Student: The target is a phage tail assembly chaperone from Ligilactobacillus acidipiscis, possibly just one domain: MKIKVEQFKKTPFEVKASNKNVTAAYELQLNFAKVSQKMEQEDIDPMDIMQLNLDTTNHVIQFVCDILKLNDKQKDILEDMETQETTELATRISMRLMGMSEAEIASANEDKNGEEESPKK

The starting nanobody is: EVQLVESGGGLVQAGGSLRLSCAASGFSVRIAIMTWYRQAPGKEREWVAAILVGDLTDYADSVKGRFTISRDNSKNTVYLQMNSLKPEDTAVYYCNVLPLLSGDPFKRYWGQGTQVTVSS

Backbone model:
Amino acid sequence: MKIKVEQFKKTPFEVKASNKNVTAAYELQLNFAKVSQKMEQEDIDPMDIMQLNLDTTNHVIQFVCDILKLNDKQKDILEDMETQETTELATRISMRLMGMSEAEIASANEDKNGEEESPKK
Amino acid sequence: EVQLVESGGGLVQAGGSLRLSCAASGFSVRIAIMTWYRQAPGKEREWVAAILVGDLTDYADSVKGRFTISRDNSKNTVYLQMNSLKPEDTAVYYCNVLPLLSGDPFKRYWGQGTQVTVSS
């Protein structure tokens, strides 16, 4: 599949929906769920919250690097991006690896009440 | 605003079936991680089943083979089909979402819960 990330280069990345890449996408989503569940615990230690945030950021960066096979310059660009922006990028890549097109992701993100995309607007 | 409303709970005899529904608004179930949890009185909340983006599902061992999670993207609704119910399945069942592409990708949202009571 082709994934375009203009921050890194003007041409799309060639990405295979290989067993390895699809597994990594599942692991990313499961880790988001696990981190989210831990952060909701009432008695969580603030130091554990900081460690969860650090581990998650490192996982997200590593996922994007591995899937897109970034060179060193592109890795520097990724590490200079805002954490929310990198997390959104990783999330979209994981959805693409799980079989959604960019159009399907964009349509679902705009249609928050479950209707499929409208051909208009 | 993200909202989840569970329904379909009730009283059922052991061996019976129920289907729970979780109607969602403020996000699309198609691009979210949707999870069912349950909590019996005096016990910790227990993970039951999850459906990921791409329709991959996973189940707790205690319900595997008896429960099926699914979603209907056109109705923005997630279901939990519960078959071969046992008294130990008695709990309040909660729907939970991780919307993923919201402003905070780790923020979870919870429904109010629906009671399931399985009589022997």
């Amino acid at each position: 599949m082709k994934i375009k990330v203009e921050q890194f280069k003007k041409t799309p990345f060639e990405v295979k929906a290989s067993n390895k890449n699809v597994t990594a996408a599942y692991e990313l989503q499961l880790n988001f769920a696990k981190v989210s569940q831990k952060m909701e615990q009432e008695d969580i230690d603030p130091m554990d919250i900081m460690q969860l945030n650090l581990d998650t950021t490192n996982h997200v960066i590593q996922f994007v690097c591995d899937i897109l096979k970034l060179n060193d310059k592109q890795k520097d660009i990724l590490e200079d991006m805002e954490t929310q922006e990198t997390t959104e990028l990783a999330t979209r890549i994981s959805m693409r690896l799980m079989g959604m097109s960019e159009a399907e992701i964009a349509s679902a993100n705009e249609d928050k009440n479950g209707e499929e995309e409208s051909p208009k607007k | 605003e993200v909202q989840l409303v569970e329904s379909g709970g009730g009283l059922v005899q052991a061996g019976g079936s129920l289907r729970l529904s979780c109607a969602a608004s403020g996000f699309s179930v198609r691009i979210a991680i949707m999870t069912w949890y349950r909590q019996a009185p005096g016990k910790e909340r227990e993970w039951v089943a999850a459906i990921l983006v791409g329709d991959l599902t996973d189940y707790a061992d205690s319900v595997k083979g008896r429960f099926t999670i699914s979603r209907d993207n056109s109705k923005n609704t997630v279901y939990l089909q519960m078959n071969s119910l046992k008294p130990e399945d008695t709990a309040v069942y909660y729907c939970n979402v991780l919307p993923l592409l919201s402003g905070d990708p780790f923020k979870r949202y919870w429904g109010q819960g629906t009671q399931v009571t399985v009589s022997s």

Where does it sit?

Tutor: On a mostly helical surface spanning target Tyr26 to Glu40, Thr56, and Gln84 to Lys112. Numbering is sequential along each chain, not by an antibody scheme. All structures and outcomes here are computed, and none is experimentally confirmed. Each step mutates the reference, meaning the best binder so far.

Student: Ser28 in CDR1 rests against target Ala108. Does Ser28Phe raise, lower or preserve binding?

Tutor: It lowers predicted binding. Phenylalanine still touches only Ala108, so its bulk apparently earns nothing.

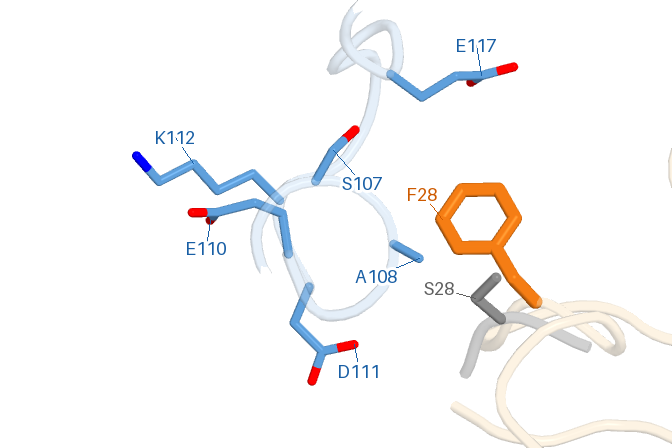
Ser28Phe near target Ala108 and Lys112, with the old side chain gray, the new one orange and target residues blue. Here and below, any dashes link polar atoms that lie close in one sampled model; the text counts only contacts that most of the models share.

Student: Gly54 in CDR2 grazes target Met98. Does Gly54Leu improve recognition?

Tutor: No, predicted recognition worsens. Leucine settles against Met98, but binder Ile33 and Val53 lose target Gln29, including Val53's backbone hydrogen bond. A side chain here may distort the loop.

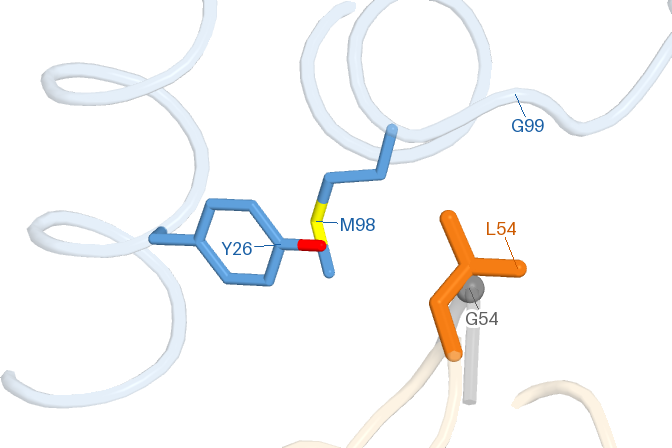
Gly54Leu near target Tyr26 and Met98.

Student: Leu100 in CDR3 lies against target Phe32 and Met95. Could Leu100Thr cost some grip?

Tutor: Yes, the modelled grip loosens. Threonine makes no lasting contact, while binder Phe106 loses Phe32 and binder Arg108 loses target Glu40. It is probably too short and polar for this greasy patch.

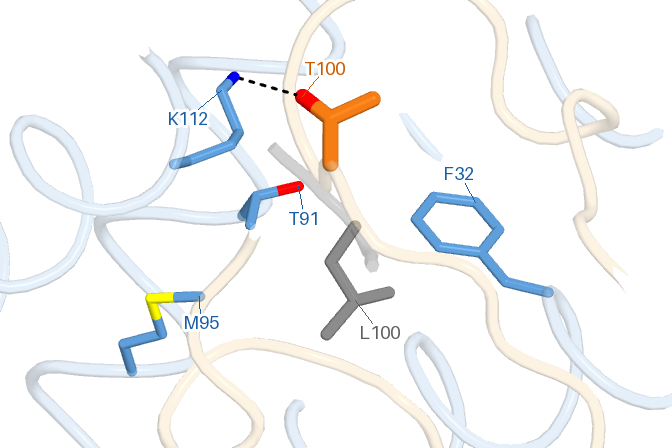
Leu100Thr near target Phe32 and Met95.

Student: Back to Ser28, beside target Ala108. With Ser28Gly, should we expect improvement?

Tutor: No, expect a decline. Glycine forms a backbone hydrogen bond with Ala108, but binder Ile33 and Phe106 lose target Gln29 and Phe32, respectively. With both larger and smaller replacements faring worse, serine may help position CDR1.

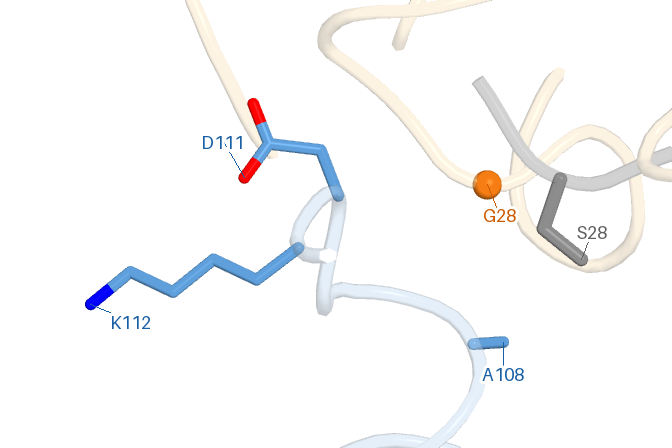
Ser28Gly near target Ala108, Asp111 and Lys112.

Student: Is Leu100Arg, at the leucine touching target Phe32 and Met95, an upgrade?

Tutor: No, a large predicted downgrade. No reliable pose emerges, so its contacts are unknown. Burying a charge there is presumably costly, consistent with threonine's poor showing.

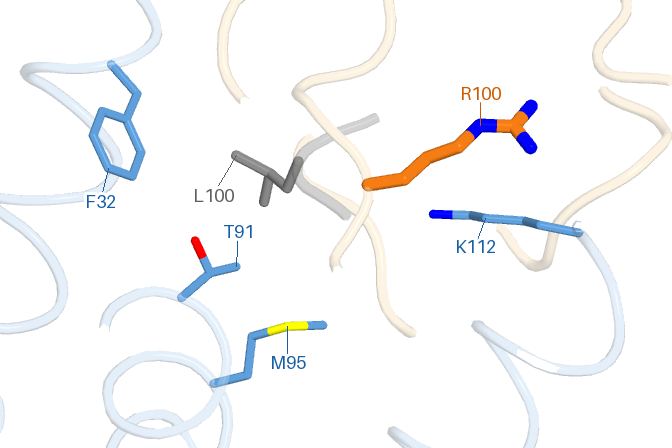
Leu100Arg near target Phe32 and Met95.

Student: Leu101 in CDR3 touches target Thr91, Arg92, Met95 and Asn109. Does Leu101Tyr strengthen, weaken or preserve binding?

Tutor: It weakens predicted binding. Tyrosine keeps Thr91, Met95 and Asn109, adds target Ile105, and hydrogen bonds to Arg92's backbone. Those contacts don't explain the decline, though the rigid ring might fit less comfortably.

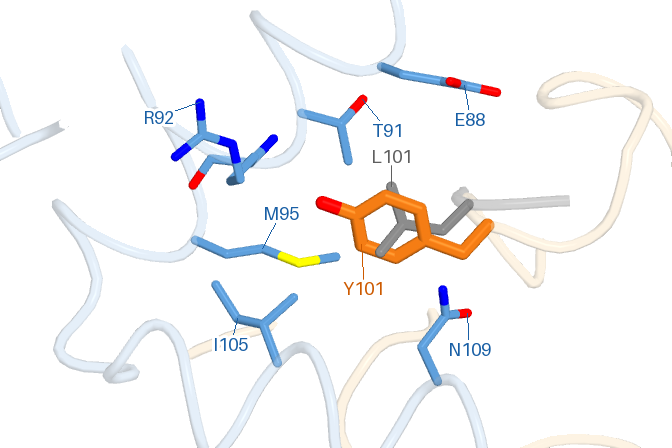
Leu101Tyr among target Thr91, Arg92, Met95, Ile105 and Asn109.

Student: Phe106 in CDR3 nestles against target Phe32, Val35, Ser36 and Thr56, its backbone hydrogen bonding to Ser36. Does Phe106Ala improve recognition?

Tutor: No, recognition is predicted to worsen. Alanine holds none of those contacts. A methyl group probably cannot fill the largely nonpolar space the ring occupies.

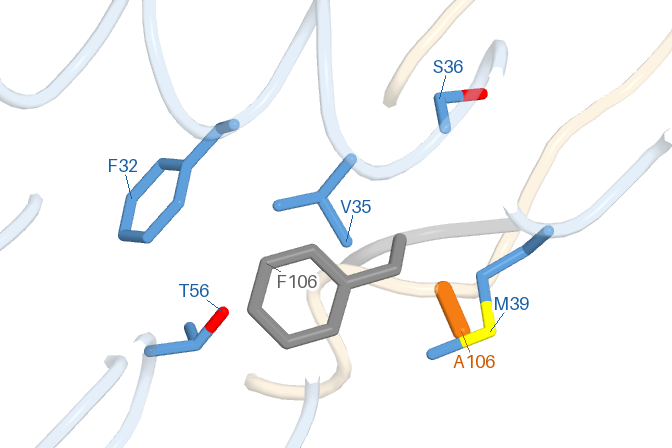
Phe106Ala near target Phe32, Val35, Ser36 and Thr56.

Student: Arg108 in CDR3 hydrogen bonds to target Ser36 and Ala33's backbone, and leans on Ser36 and Glu40. Could Arg108Ser cost some grip?

Tutor: No, the modelled grip tightens, and this becomes the reference. Serine trades those contacts for a hydrogen bond to Glu40. Perhaps a short polar group fits without the cost of immobilizing and partly burying a long, charged chain.

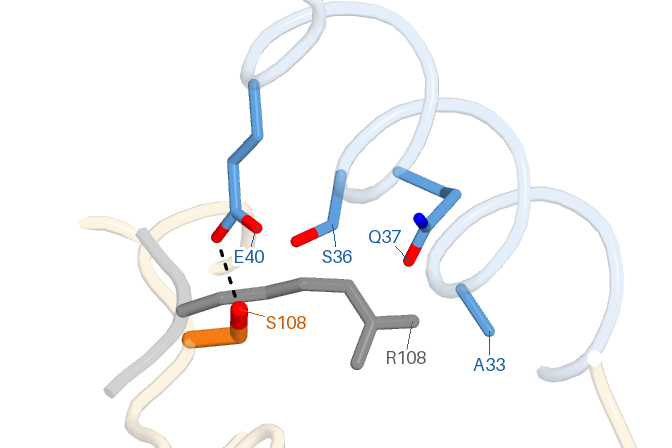
Arg108Ser near target Ala33, Ser36 and Glu40.

Student: Pro105 in CDR3 touches target Thr87. Should we expect Pro105Gln to help?

Tutor: No, expect no meaningful change, so proline stays. Glutamine touches Thr87 too, suggesting this contact does not need the ring.

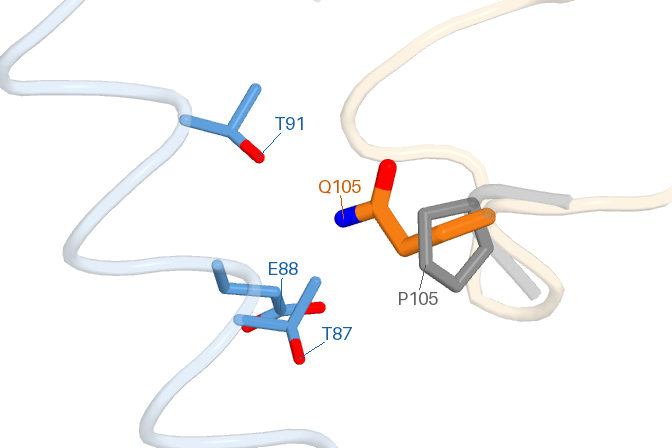
Pro105Gln near target Thr87, Glu88 and Thr91.

Student: Ile31 in CDR1 contacts target Met95, Met100, Ala108 and Asn109. Is Ile31Pro an upgrade?

Tutor: No, a predicted downgrade. Proline keeps all but Asn109. Binder Ser108 gains a hydrogen bond to target Ser36, but binder Ser28 loses Ala108, Arg30 loses Met100, and Val53 loses its hydrogen bond to target Gln29. Proline likely reaches less far and constrains the loop.

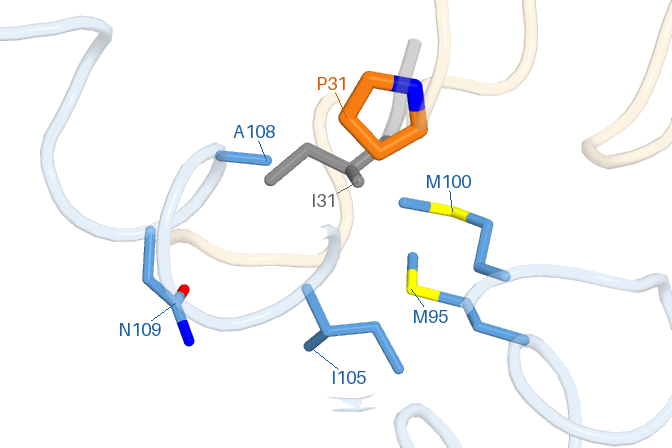
Ile31Pro near target Met95, Met100, Ala108 and Asn109.

Student: Leu56 in CDR2 lies on target Tyr26 and Met98. Does Leu56Gln raise, lower or preserve binding?

Tutor: It preserves predicted binding, and leucine stays. Glutamine keeps both contacts, and binder Leu52 picks up Met98. The spot may be exposed enough to tolerate an amide.

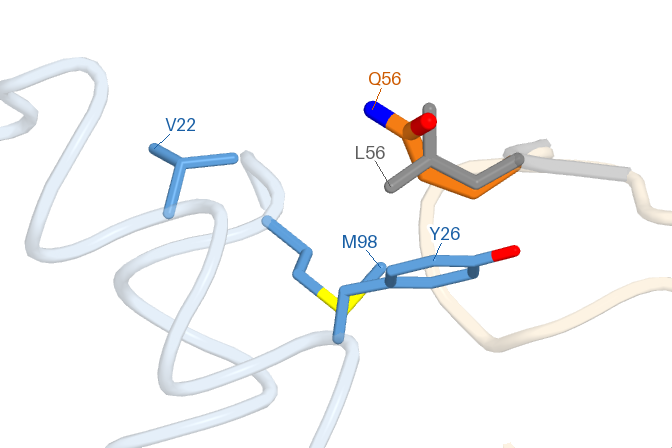
Leu56Gln near target Tyr26 and Met98.

Student: Asp58 in CDR2 only brushes target Tyr26. Does Asp58Leu improve recognition?

Tutor: Yes, predicted recognition improves, and it joins Arg108Ser in the reference. The new leucine meets target Leu30. Replacing a little-used charge with a nonpolar contact plausibly extends the hydrophobic interface.

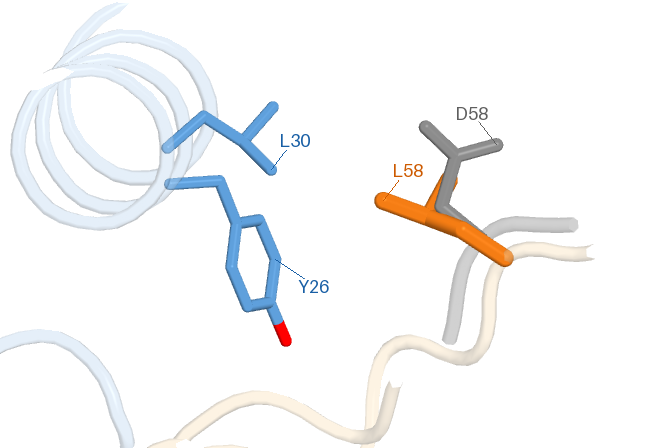
Asp58Leu near target Tyr26 and Leu30.

Student: Return to Ile31, against target Met95, Met100, Ala108 and Asn109. Could Ile31Asn cost some grip?

Tutor: Yes, the modelled grip loosens. Asparagine keeps only Met100 and Ala108. Binder Ser28 and Arg30 lose the same contacts as with proline, and target Thr91 passes from binder Leu101 to Leu100. Both replacements suggest that isoleucine's nonpolar reach supports its neighbors.

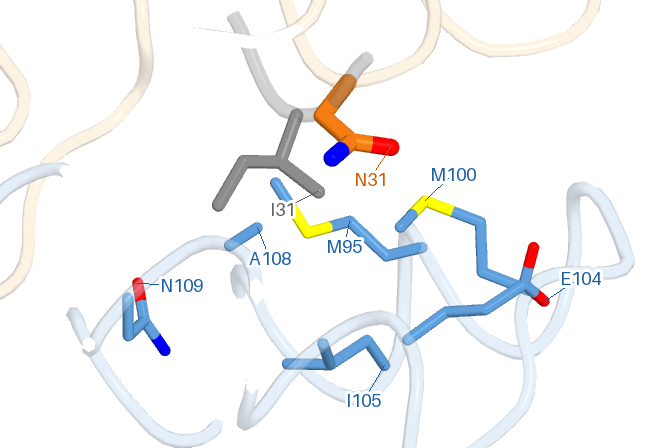
Ile31Asn near target Met95, Met100, Ala108 and Asn109.

Student: In this reference, Gly54's backbone hydrogen bonds to target Tyr26. With Gly54Ser, should we expect improvement?

Tutor: No, expect a steep decline. Serine touches target Met98 and loses that bond. Binder Leu98 and Phe106 lose packing against target Ala33 and Ser36, respectively, while binder Leu100 and Trp110 gain it against target Thr91 and Glu40. Since both serine and leucine fare badly, the loop may need a backbone shape that glycine adopts most easily.

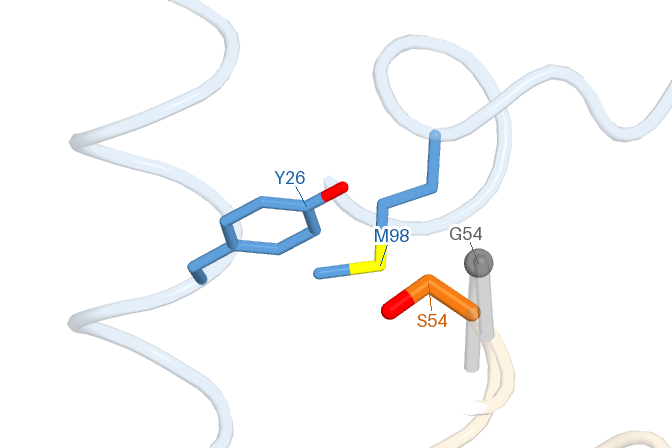
Gly54Ser near target Tyr26 and Met98.

Student: Pro105 still touches target Thr87. Is Pro105Gln an upgrade on the current reference?

Tutor: No, a predicted sidegrade again, so proline remains. Glutamine keeps Thr87, and binder Val53 loses its packing against target Gln29 to little apparent effect. The position seems tolerant in both backgrounds.

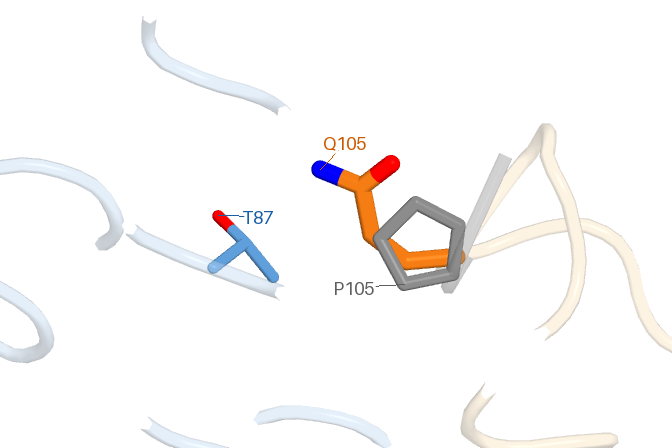
Pro105Gln beside target Thr87.

Student: Which design comes out best overall?

Tutor: Asp58Leu/Arg108Ser, which has a confidently modelled interface and is predicted to bind far better than the start: EVQLVESGGGLVQAGGSLRLSCAASGFSVRIAIMTWYRQAPGKEREWVAAILVGDLTLYADSVKGRFTISRDNSKNTVYLQMNSLKPEDTAVYYCNVLPLLSGDPFKSYWGQGTQVTVSS

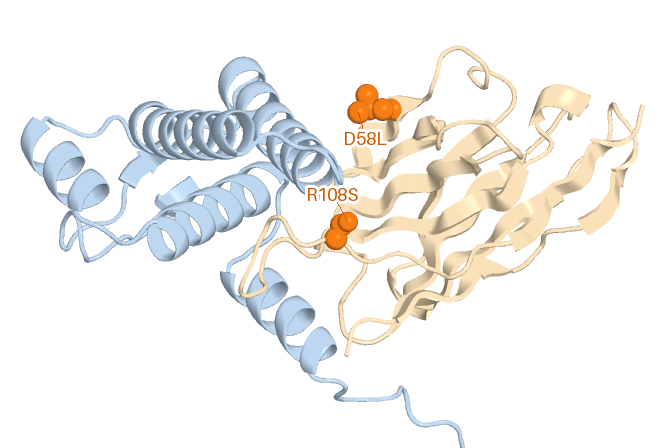
The final complex, with the target pale blue, the binder pale orange and the side chains that differ from the start as orange spheres.

Student: So what does this target want from a binder?

Tutor: The predictions favor a well-fitted hydrophobic core: binder Ile31, Leu100 and Leu101 around target Met95, and Phe106 against target Phe32 and Val35. They also favor leucine at binder position 58, reaching target Leu30, and a small polar serine at 108, bonding to target Glu40. Binder Ser28 and Gly54 are best kept, probably for loop shape, while positions 56 and 105 tolerate glutamine without gaining from it.

They disfavor shortening core side chains or making them polar, a charge at binder position 100 especially, along with aromatic bulk at 28 or 101 and either side chain tried at 54. Fit appears to matter more than how many contacts a residue makes.